# Designing a helical minibinder for an AsnC family regulator

A binder at this site has to cover a mixed surface. A helix and neighboring strands display greasy side chains among polar groups and charges, and any polar group that gives up water needs another partner. The target is an AsnC family transcriptional regulator from Nocardiopsis ansamitocini, and the binder is a 66-residue protein that meets it with two helices.

Target sequence: MDSADLEILRILQNDARITNRDLAASVGLAPSTCLDRVARLRESGVITGNRLRVNPSALGRPIQAFLSLRVHHSHTMLRSTAEHIRALPETRALYHLAGVDDFLVLVAAADVADLQRLVVDEFTTRPEVTQVQTMLVFEEWEGGPLLPPQEHREAD

Starting binder: PSPEERAEIRRQLVEEMDKLLEELARAKENGDDEKAEELKEELEELMAMLNEFYDAEAEKEARRRQ

The predicted pose of the binder on its target:
């Protein structure tokens, strides 16, 4: 990935709605060349898509929390548990962590009562779940654009 | 404490946490960092207590299914 590709990535991560003309001008490329570069980044899997960000509070879900789950038993139960969690409307993200069958789930809820309902109804009652820890999210900050490490970048 | 007493404590805990979260939102809006930090610490303590109820429920459910 050369310096033009890096600049394209930086700009698109800050403004995914930029026109190809404006993007090309910003990185010093002809529009057709810029279009080909972006297409290559998408085809290679470097760019995986565009997603709207939403304000959970404005959607009546101002309470965010991480749920740390310990899950016992077979690999089959682990997969069914993950499928169930991903299907919940409260689920924002699901991570399977290194270690003994642990999940970390980011959820959005209306209030603590709703969070408690979710934890009890969907997790503590499942036989495969042996422990649940909840951690309120007090602050959420986004990082800047993600780029390759400096030492892994191609020479221009 | 009896099951009824535990349920009441849990309900009061949830209500208090919701009130503190509203206060935290206001403190952040007003830029009152000292108050916000105090509220976060209090919420952490209450969440730890709530997590104890969650762990007890998971253990009770597991034993019932054996």
């Amino acid at each position: 990935m050369d310096s033009a590709d890096l600049e394209i990535l930086r700009i698109l991560q800050n403004d995914a709605r930029i026109t190809n003309r404006d993007l090309a001008a910003s990185v010093g490329l002809a529009p057709s060349t810029c279009l080909d570069r972006v297409a290559r980044l998408r085809e290679s899997g470097v760019i995986t898509g565009n997603r709207l960000r939403v304000n959970p509070s404005a959607l009546g879900r101002p309470i965010q929390a991480f749920l740390s789950l310990r899950v016992h038993h077979s690999h089959t139960m682990l997969r069914s548990t993950a499928e169930h969690i991903r299907a919940l409307p409260e689920t924002r993200a699901l991570y399977h962590l290194a270690g003994v069958d642990d999940f970390l789930v980011l959820v959005a809820a209306a209030d603590v009562a709703d969070l408690q309902r979710l934890v009890v109804d969907e997790f503590t009652t499942r036989p495969e779940v042996t422990q649940v820890q909840t951690m309120l999210v007090f602050e959420e900050w986004e990082g800047g654009p993600l780029l390759p490490p400096q030492e892994h970048r191609e020479a221009d | 404490p009896s099951p009824e007493e535990r349920a009441e404590i849990r309900r009061q805990l949830v209500e208090e946490m919701d009130k503190l979260l509203e206060e935290l939102a206001r403190a952040k809006e007003n830029g009152d960092d000292e108050k916000a930090e105090e509220l976060k610490e209090e919420l952490e303590e209450l969440m730890a207590m709530l997590n104890e109820f969650y762990d007890a429920e998971a253990e009770k459910e597991a034993r019932r299914r054996q």

All structures and outcomes here are computed predictions, and real binding may differ. Every swap is made in the binder, and each step is compared with the parent sequence, the best design so far.

## Step 1: Lysine 40 to phenylalanine, methionine 47 to tyrosine

This pair ranks far lower and is discarded. In the parent sequence, helix 2 places Lys40 against target Phe138 and in a salt bridge with Glu139, while Met47 covers target Thr134 and Leu136. The variant cannot be placed reliably, so neither ring can be singled out.

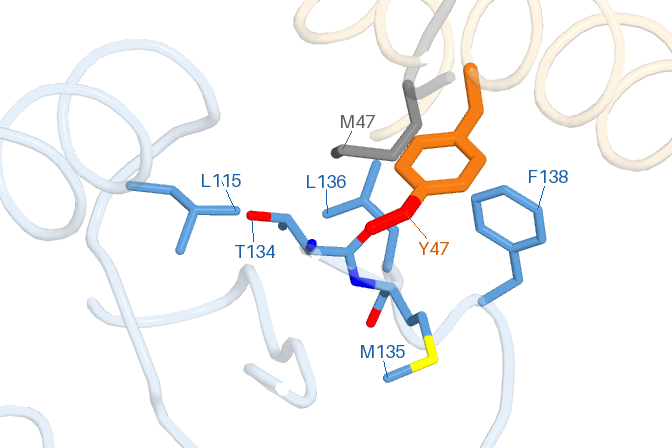
Methionine 47 to tyrosine near target Thr134 and Leu136, with the old side chain gray, the new one orange and target residues blue. These views use one predicted model apiece and draw its polar contacts as dashes; the discussion ignores those that don't recur across predictions.

## Step 2: Tyrosine 54 to leucine, arginine 65 to lysine

Predicted binding is about the same, so the parent sequence stays. Tyr54 rests on target Gln116, Val119, Val120 and Thr134, whereas the smaller leucine only grazes the first two. Lys65 leaves target Pro127 and brushes Thr125. New packing by binder Leu50 and Asp55 may compensate.

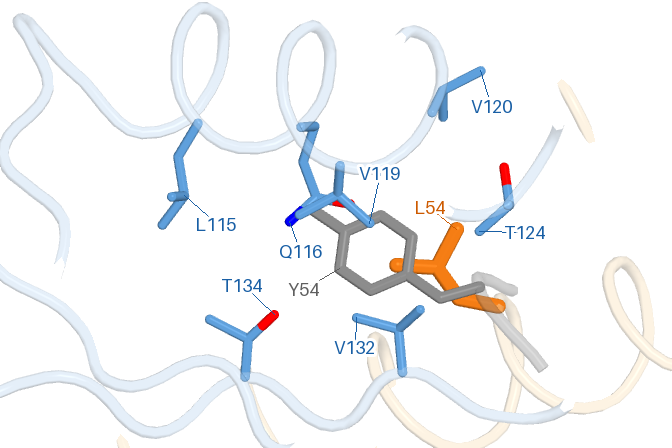
Tyrosine 54 to leucine near target Gln116, Val119 and Val120.

## Step 3: Arginine 10 to glutamine, aspartate 55 to proline

The ranking hardly moves, and neither swap is kept. In helix 1, Gln10 lies against target Gln116 as arginine does. Pro55 trades a hydrogen bond to target Gln133 for packing on Thr124. Proline usually strains a helix, but new bonds from binder Lys60 to the target backbone may offset that cost.

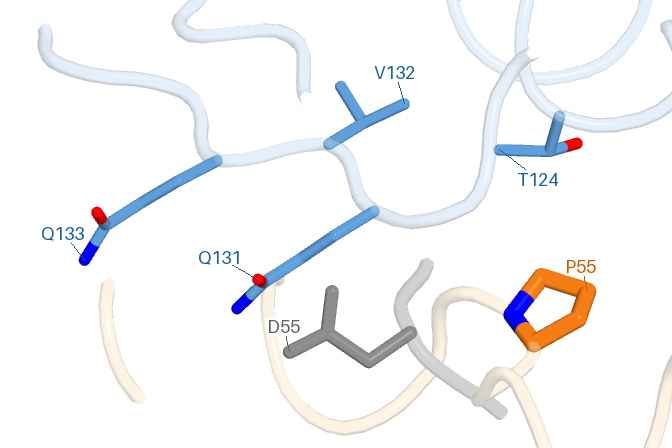
Aspartate 55 to proline near target Thr124 and Gln133.

## Step 4: Glutamate 61 to lysine

The swap is neutral by the score and is dropped. Late in helix 2, Glu61 leans on target Thr125, while lysine donates hydrogen bonds to the backbone of target Thr124, Arg126 and Val129. Such bonds may gain little over bonds to water.

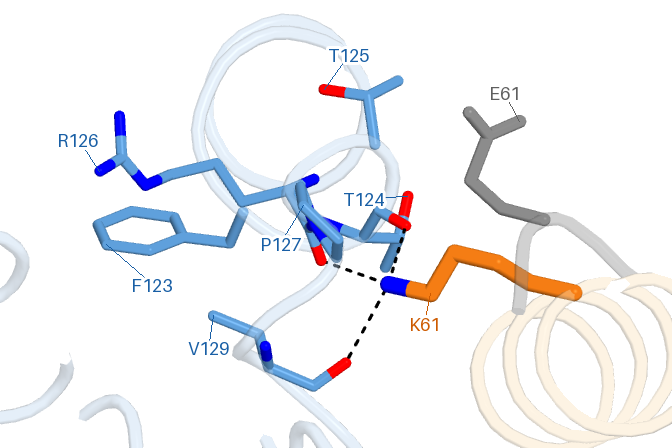
Glutamate 61 to lysine near target Thr124, Arg126 and Val129.

## Step 5: Leucine 43 to glutamate, aspartate 55 to glutamate

The result is a large predicted loss, and both swaps are dropped. Leu43 nestles against target Leu136 and Phe138, and Asp55 bonds to target Gln133. No dependable complex emerges for the variant. A charge on that greasy patch is a plausible cause, though it is not tested alone.

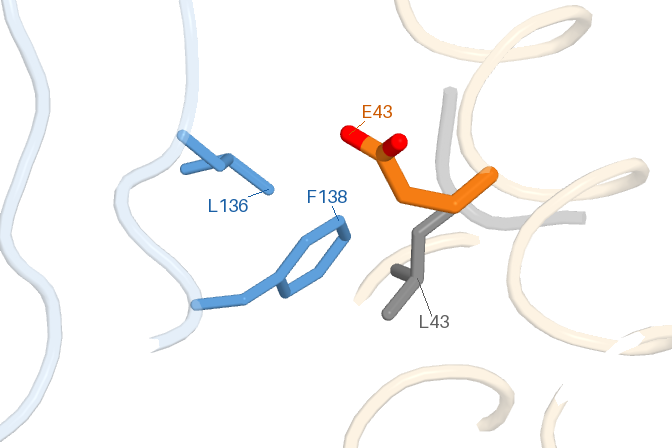
Leucine 43 to glutamate near target Leu136 and Phe138.

## Step 6: Lysine 40 to glutamate, glutamate 61 to valine

This variant ranks level with the parent sequence, which remains. Glu40 loses the salt bridge to target Glu139 but still touches Phe138, and position 61 shifts from target Thr125 to Pro127. The bridge appears dispensable, at least alongside Val61.

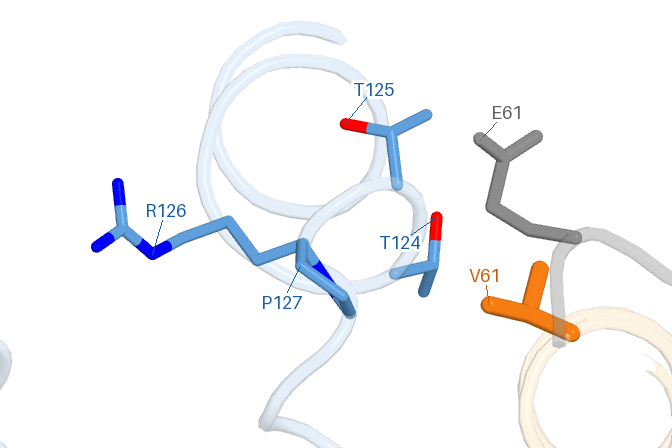
Glutamate 61 to valine near target Thr125 and Pro127.

## Step 7: Aspartate 55 to serine

Predicted binding is essentially unchanged, and serine is not adopted. The shorter side chain gives up the hydrogen bond to target Gln133 and merely skims it and Val132, suggesting that the bond contributes little.

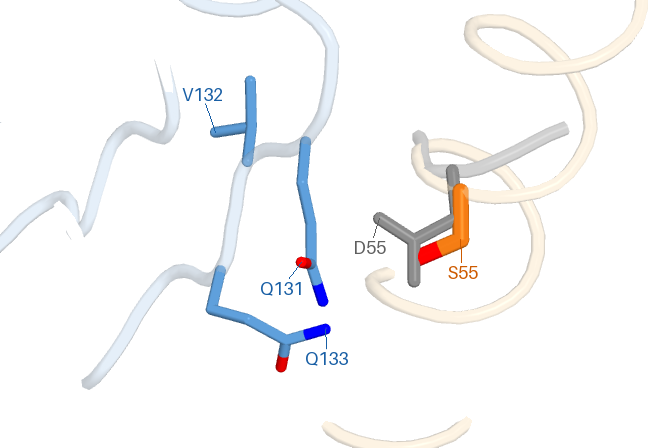
Aspartate 55 to serine near target Val132 and Gln133.

## Step 8: Arginine 10 to isoleucine, leucine 43 to arginine

These swaps are predicted to impair binding severely and are set aside. The parent sequence has Arg10 on target Gln116 and Leu43 on target Leu136 and Phe138, but the variant's placement is uncertain. Since position 10 has already accepted glutamine, suspicion falls on the charge at 43.

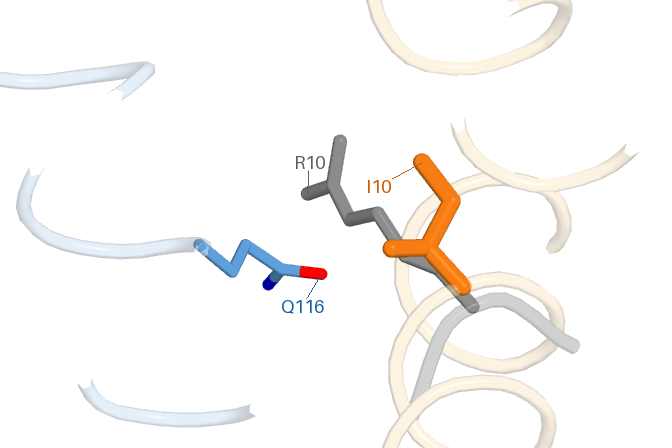
Arginine 10 to isoleucine near target Gln116, with the variant laid onto the earlier design's pose.

## Step 9: Glutamate 57 to aspartate, glutamate 61 to lysine

The ranking is much the same, so nothing is carried forward. Shortening residue 57 removes its faint contact with target Thr124. Lys61 again bonds to the backbone of target Thr124, Arg126 and Val129 without evident benefit.

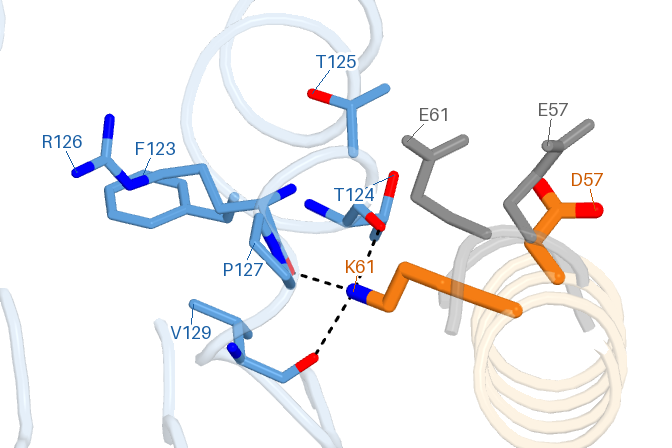
Glutamate 61 to lysine and glutamate 57 to aspartate near target Thr124, Arg126 and Val129.

## Step 10: Aspartate 18 to glutamine, aspartate 55 to asparagine

Predicted binding is stronger, and this variant becomes the parent sequence. In helix 1, Asp18 sits close to the like-charged target Asp111. Neutral glutamine should relieve that repulsion, and it keeps the hydrogen bond to the backbone of target Val112. Asn55, whose amide can donate a hydrogen bond, exchanges target Gln133 for the backbone of Val132 and contacts Gln131. Either swap, or both, may be responsible.

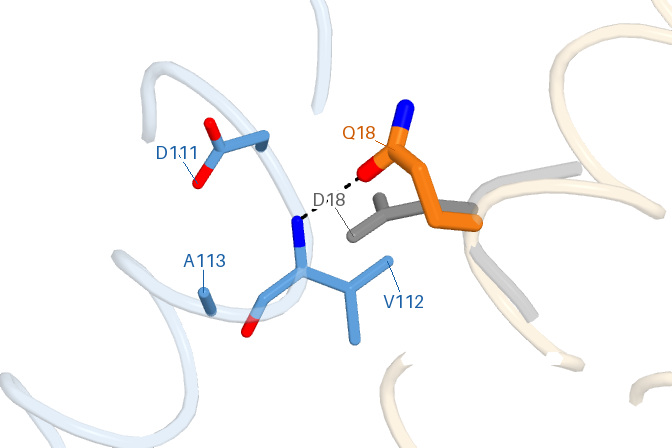
Aspartate 18 to glutamine near target Asp111 and Val112.

## Step 11: Methionine 17 to valine, methionine 47 to tyrosine

The variant is inferior by the score and is dropped. Val17 still meets target Val112, and Tyr47 still covers target Thr134 and Leu136, but binder Leu43 loses touch with Leu136. The rigid ring may disturb nearby packing, or valine may suit helix 1 less well than methionine.

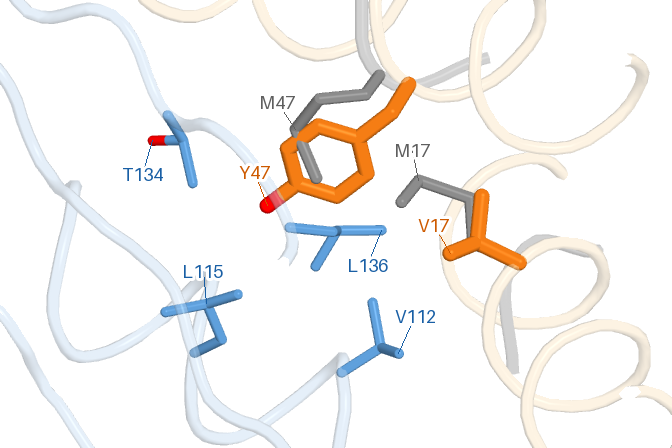
Methionine 47 to tyrosine and methionine 17 to valine near target Val112, Thr134 and Leu136.

## Step 12: Leucine 43 to phenylalanine, asparagine 55 to lysine

This combination ranks much lower, leaving the parent sequence in place. It replaces the leucine on target Leu136 and Phe138 and the asparagine bonded to target Val132, and yields no trustworthy arrangement. Phenylalanine is also greasy, so shape may matter at 43, although Lys55 could be at fault.

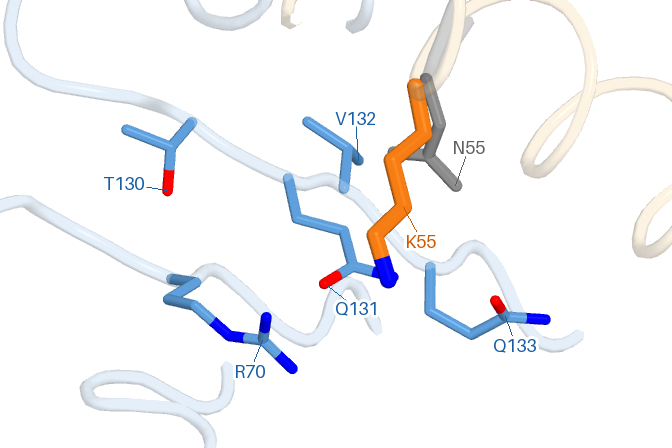
Asparagine 55 to lysine near target Arg70, Gln131 and Val132, with the variant laid onto the earlier design's pose.

## Step 13: Alanine 58 to isoleucine

This swap brings a predicted gain and joins the parent sequence. From helix 2, alanine scarcely reaches target Thr124, Val129 and Thr130. Isoleucine settles against these and extends to target Gln131 and Val132, probably filling vacant space between the target's helix and strand.

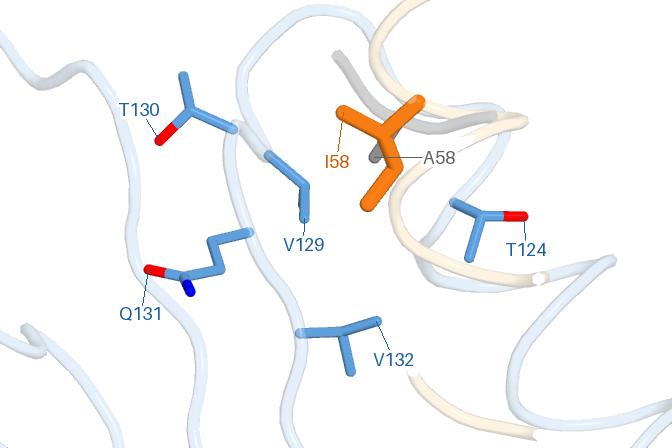
Alanine 58 to isoleucine near target Thr124, Val129, Thr130, Gln131 and Val132.

## Step 14: Asparagine 51 to tyrosine

Predicted binding is far weaker, so asparagine stays. Its compact amide, midway along helix 2, bonds to both the backbone and the side chain of target Thr134. Tyrosine bonds to target Gln131 instead and lies along Val132 and Gln133, while binder Leu43 slips off target Leu136. The new contacts apparently cannot replace the close polar fit at Thr134.

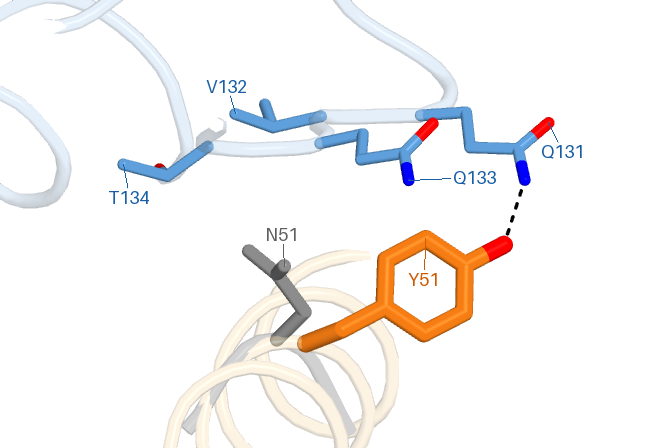
Asparagine 51 to tyrosine near target Gln131, Gln133 and Thr134.

## Step 15: Valine 14 to glutamate

Glutamate ranks lower and is not kept. In helix 1, Val14 fits against target Val112, Ala113 and Gln116. Glu14 gains a hydrogen bond to the Ala113 backbone but loses Gln116. Holding a charge against largely nonpolar neighbors probably costs more than the bond repays.

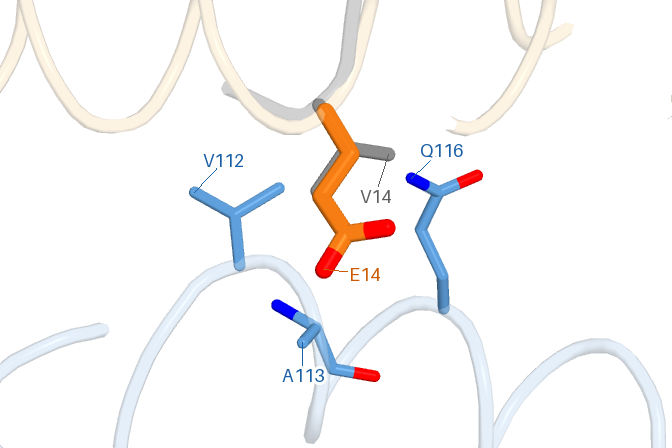
Valine 14 to glutamate near target Val112, Ala113 and Gln116.

## Step 16: Arginine 10 to serine, leucine 21 to phenylalanine

The pair is superior by the score, and both swaps enter the parent sequence. In helix 1, Leu21 only grazes target Ile63, Val112 and Leu136, whereas the larger ring presses against this hydrophobic cluster. Ser10 largely withdraws from target Gln116. Fuller packing at 21 is the likelier explanation, though the swaps are not separated.

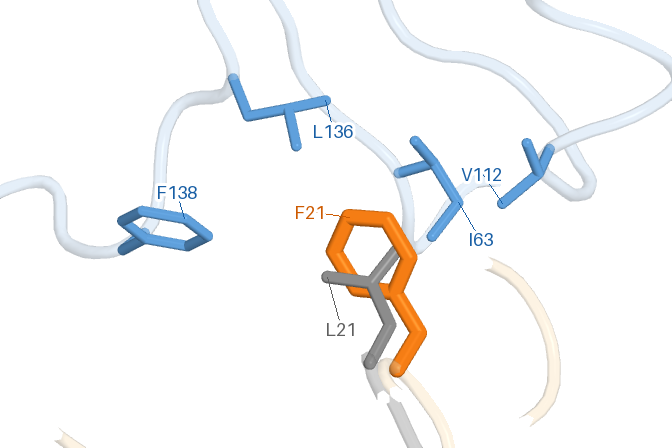
Leucine 21 to phenylalanine near target Ile63, Val112 and Leu136.

## Step 17: Glutamate 34 to arginine, glutamate 61 to leucine

Predicted binding holds steady, and the parent sequence is retained. Neither glutamate has a lasting target contact at this stage. Arg34 makes none either, and Leu61 just brushes target Thr124 and Thr125, consistent with peripheral positions.

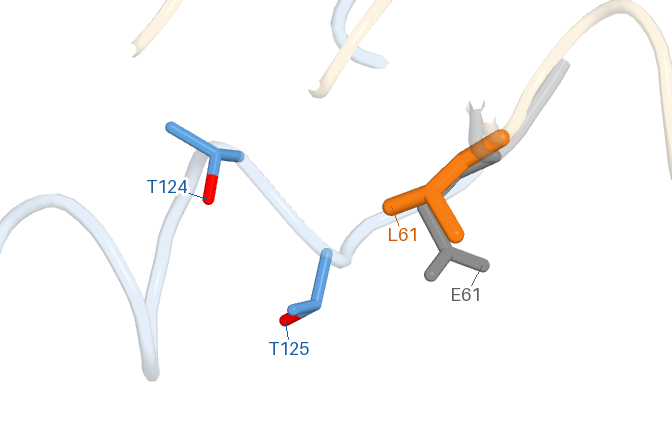
Glutamate 61 to leucine near target Thr124 and Thr125.

## Step 18: Glutamate 44 to arginine, glutamate 59 to glycine

These swaps give a predicted loss and are discarded. Residue 44 touches target Phe138 before and after, and residue 59 has no steady target contact in either form. The contacts do not explain the result, though flexible glycine may destabilize helix 2.

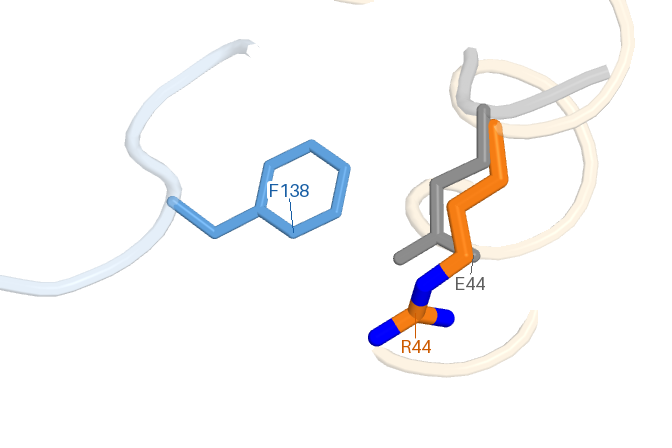
Glutamate 44 to arginine near target Phe138.

## The resulting design

The best design comes from step 16 and carries Ser10, Gln18, Phe21, Asn55 and Ile58. It ranks far higher than the starting binder, and its interface is predicted with confidence.

Final binder: PSPEERAEISRQLVEEMQKLFEELARAKENGDDEKAEELKEELEELMAMLNEFYNAEIEKEARRRQ

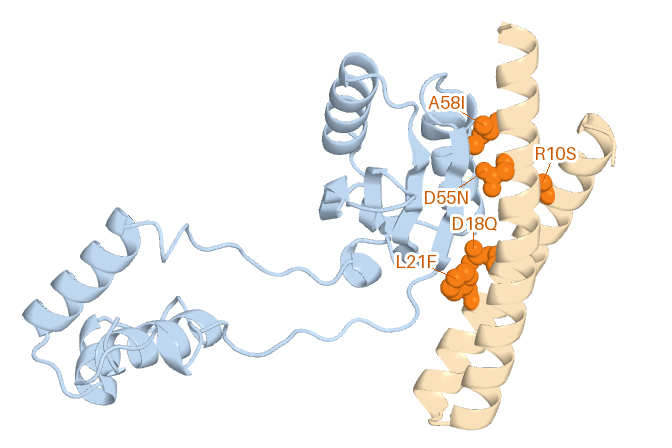
The final complex, with the target pale blue, the binder pale orange and side chains that differ from the start as orange spheres.

## What this target wants from a binder

The predictions favor nonpolar side chains sized to their sites. Binder Val14 and Met17 cover target Val112, Phe21 reaches the cluster around target Ile63, and Leu43 and Met47 lie on target Leu136. Binder Ile58 fits between target Thr124 and Val132, while Tyr54, which may be replaceable, covers target Val119 and Val120.

Among polar residues, they favor the small amide of binder Asn51 at target Thr134. Neutral Gln18 near target Asp111 and Asn55 at the target strand are favored as a pair. Binder position 61 accepts varied chemistry with little effect.

The predictions argue against a bulky ring at binder position 51 and an acid at 14. Replacing Leu43, or placing tyrosine at 47, also looks risky, although that evidence comes only from paired swaps.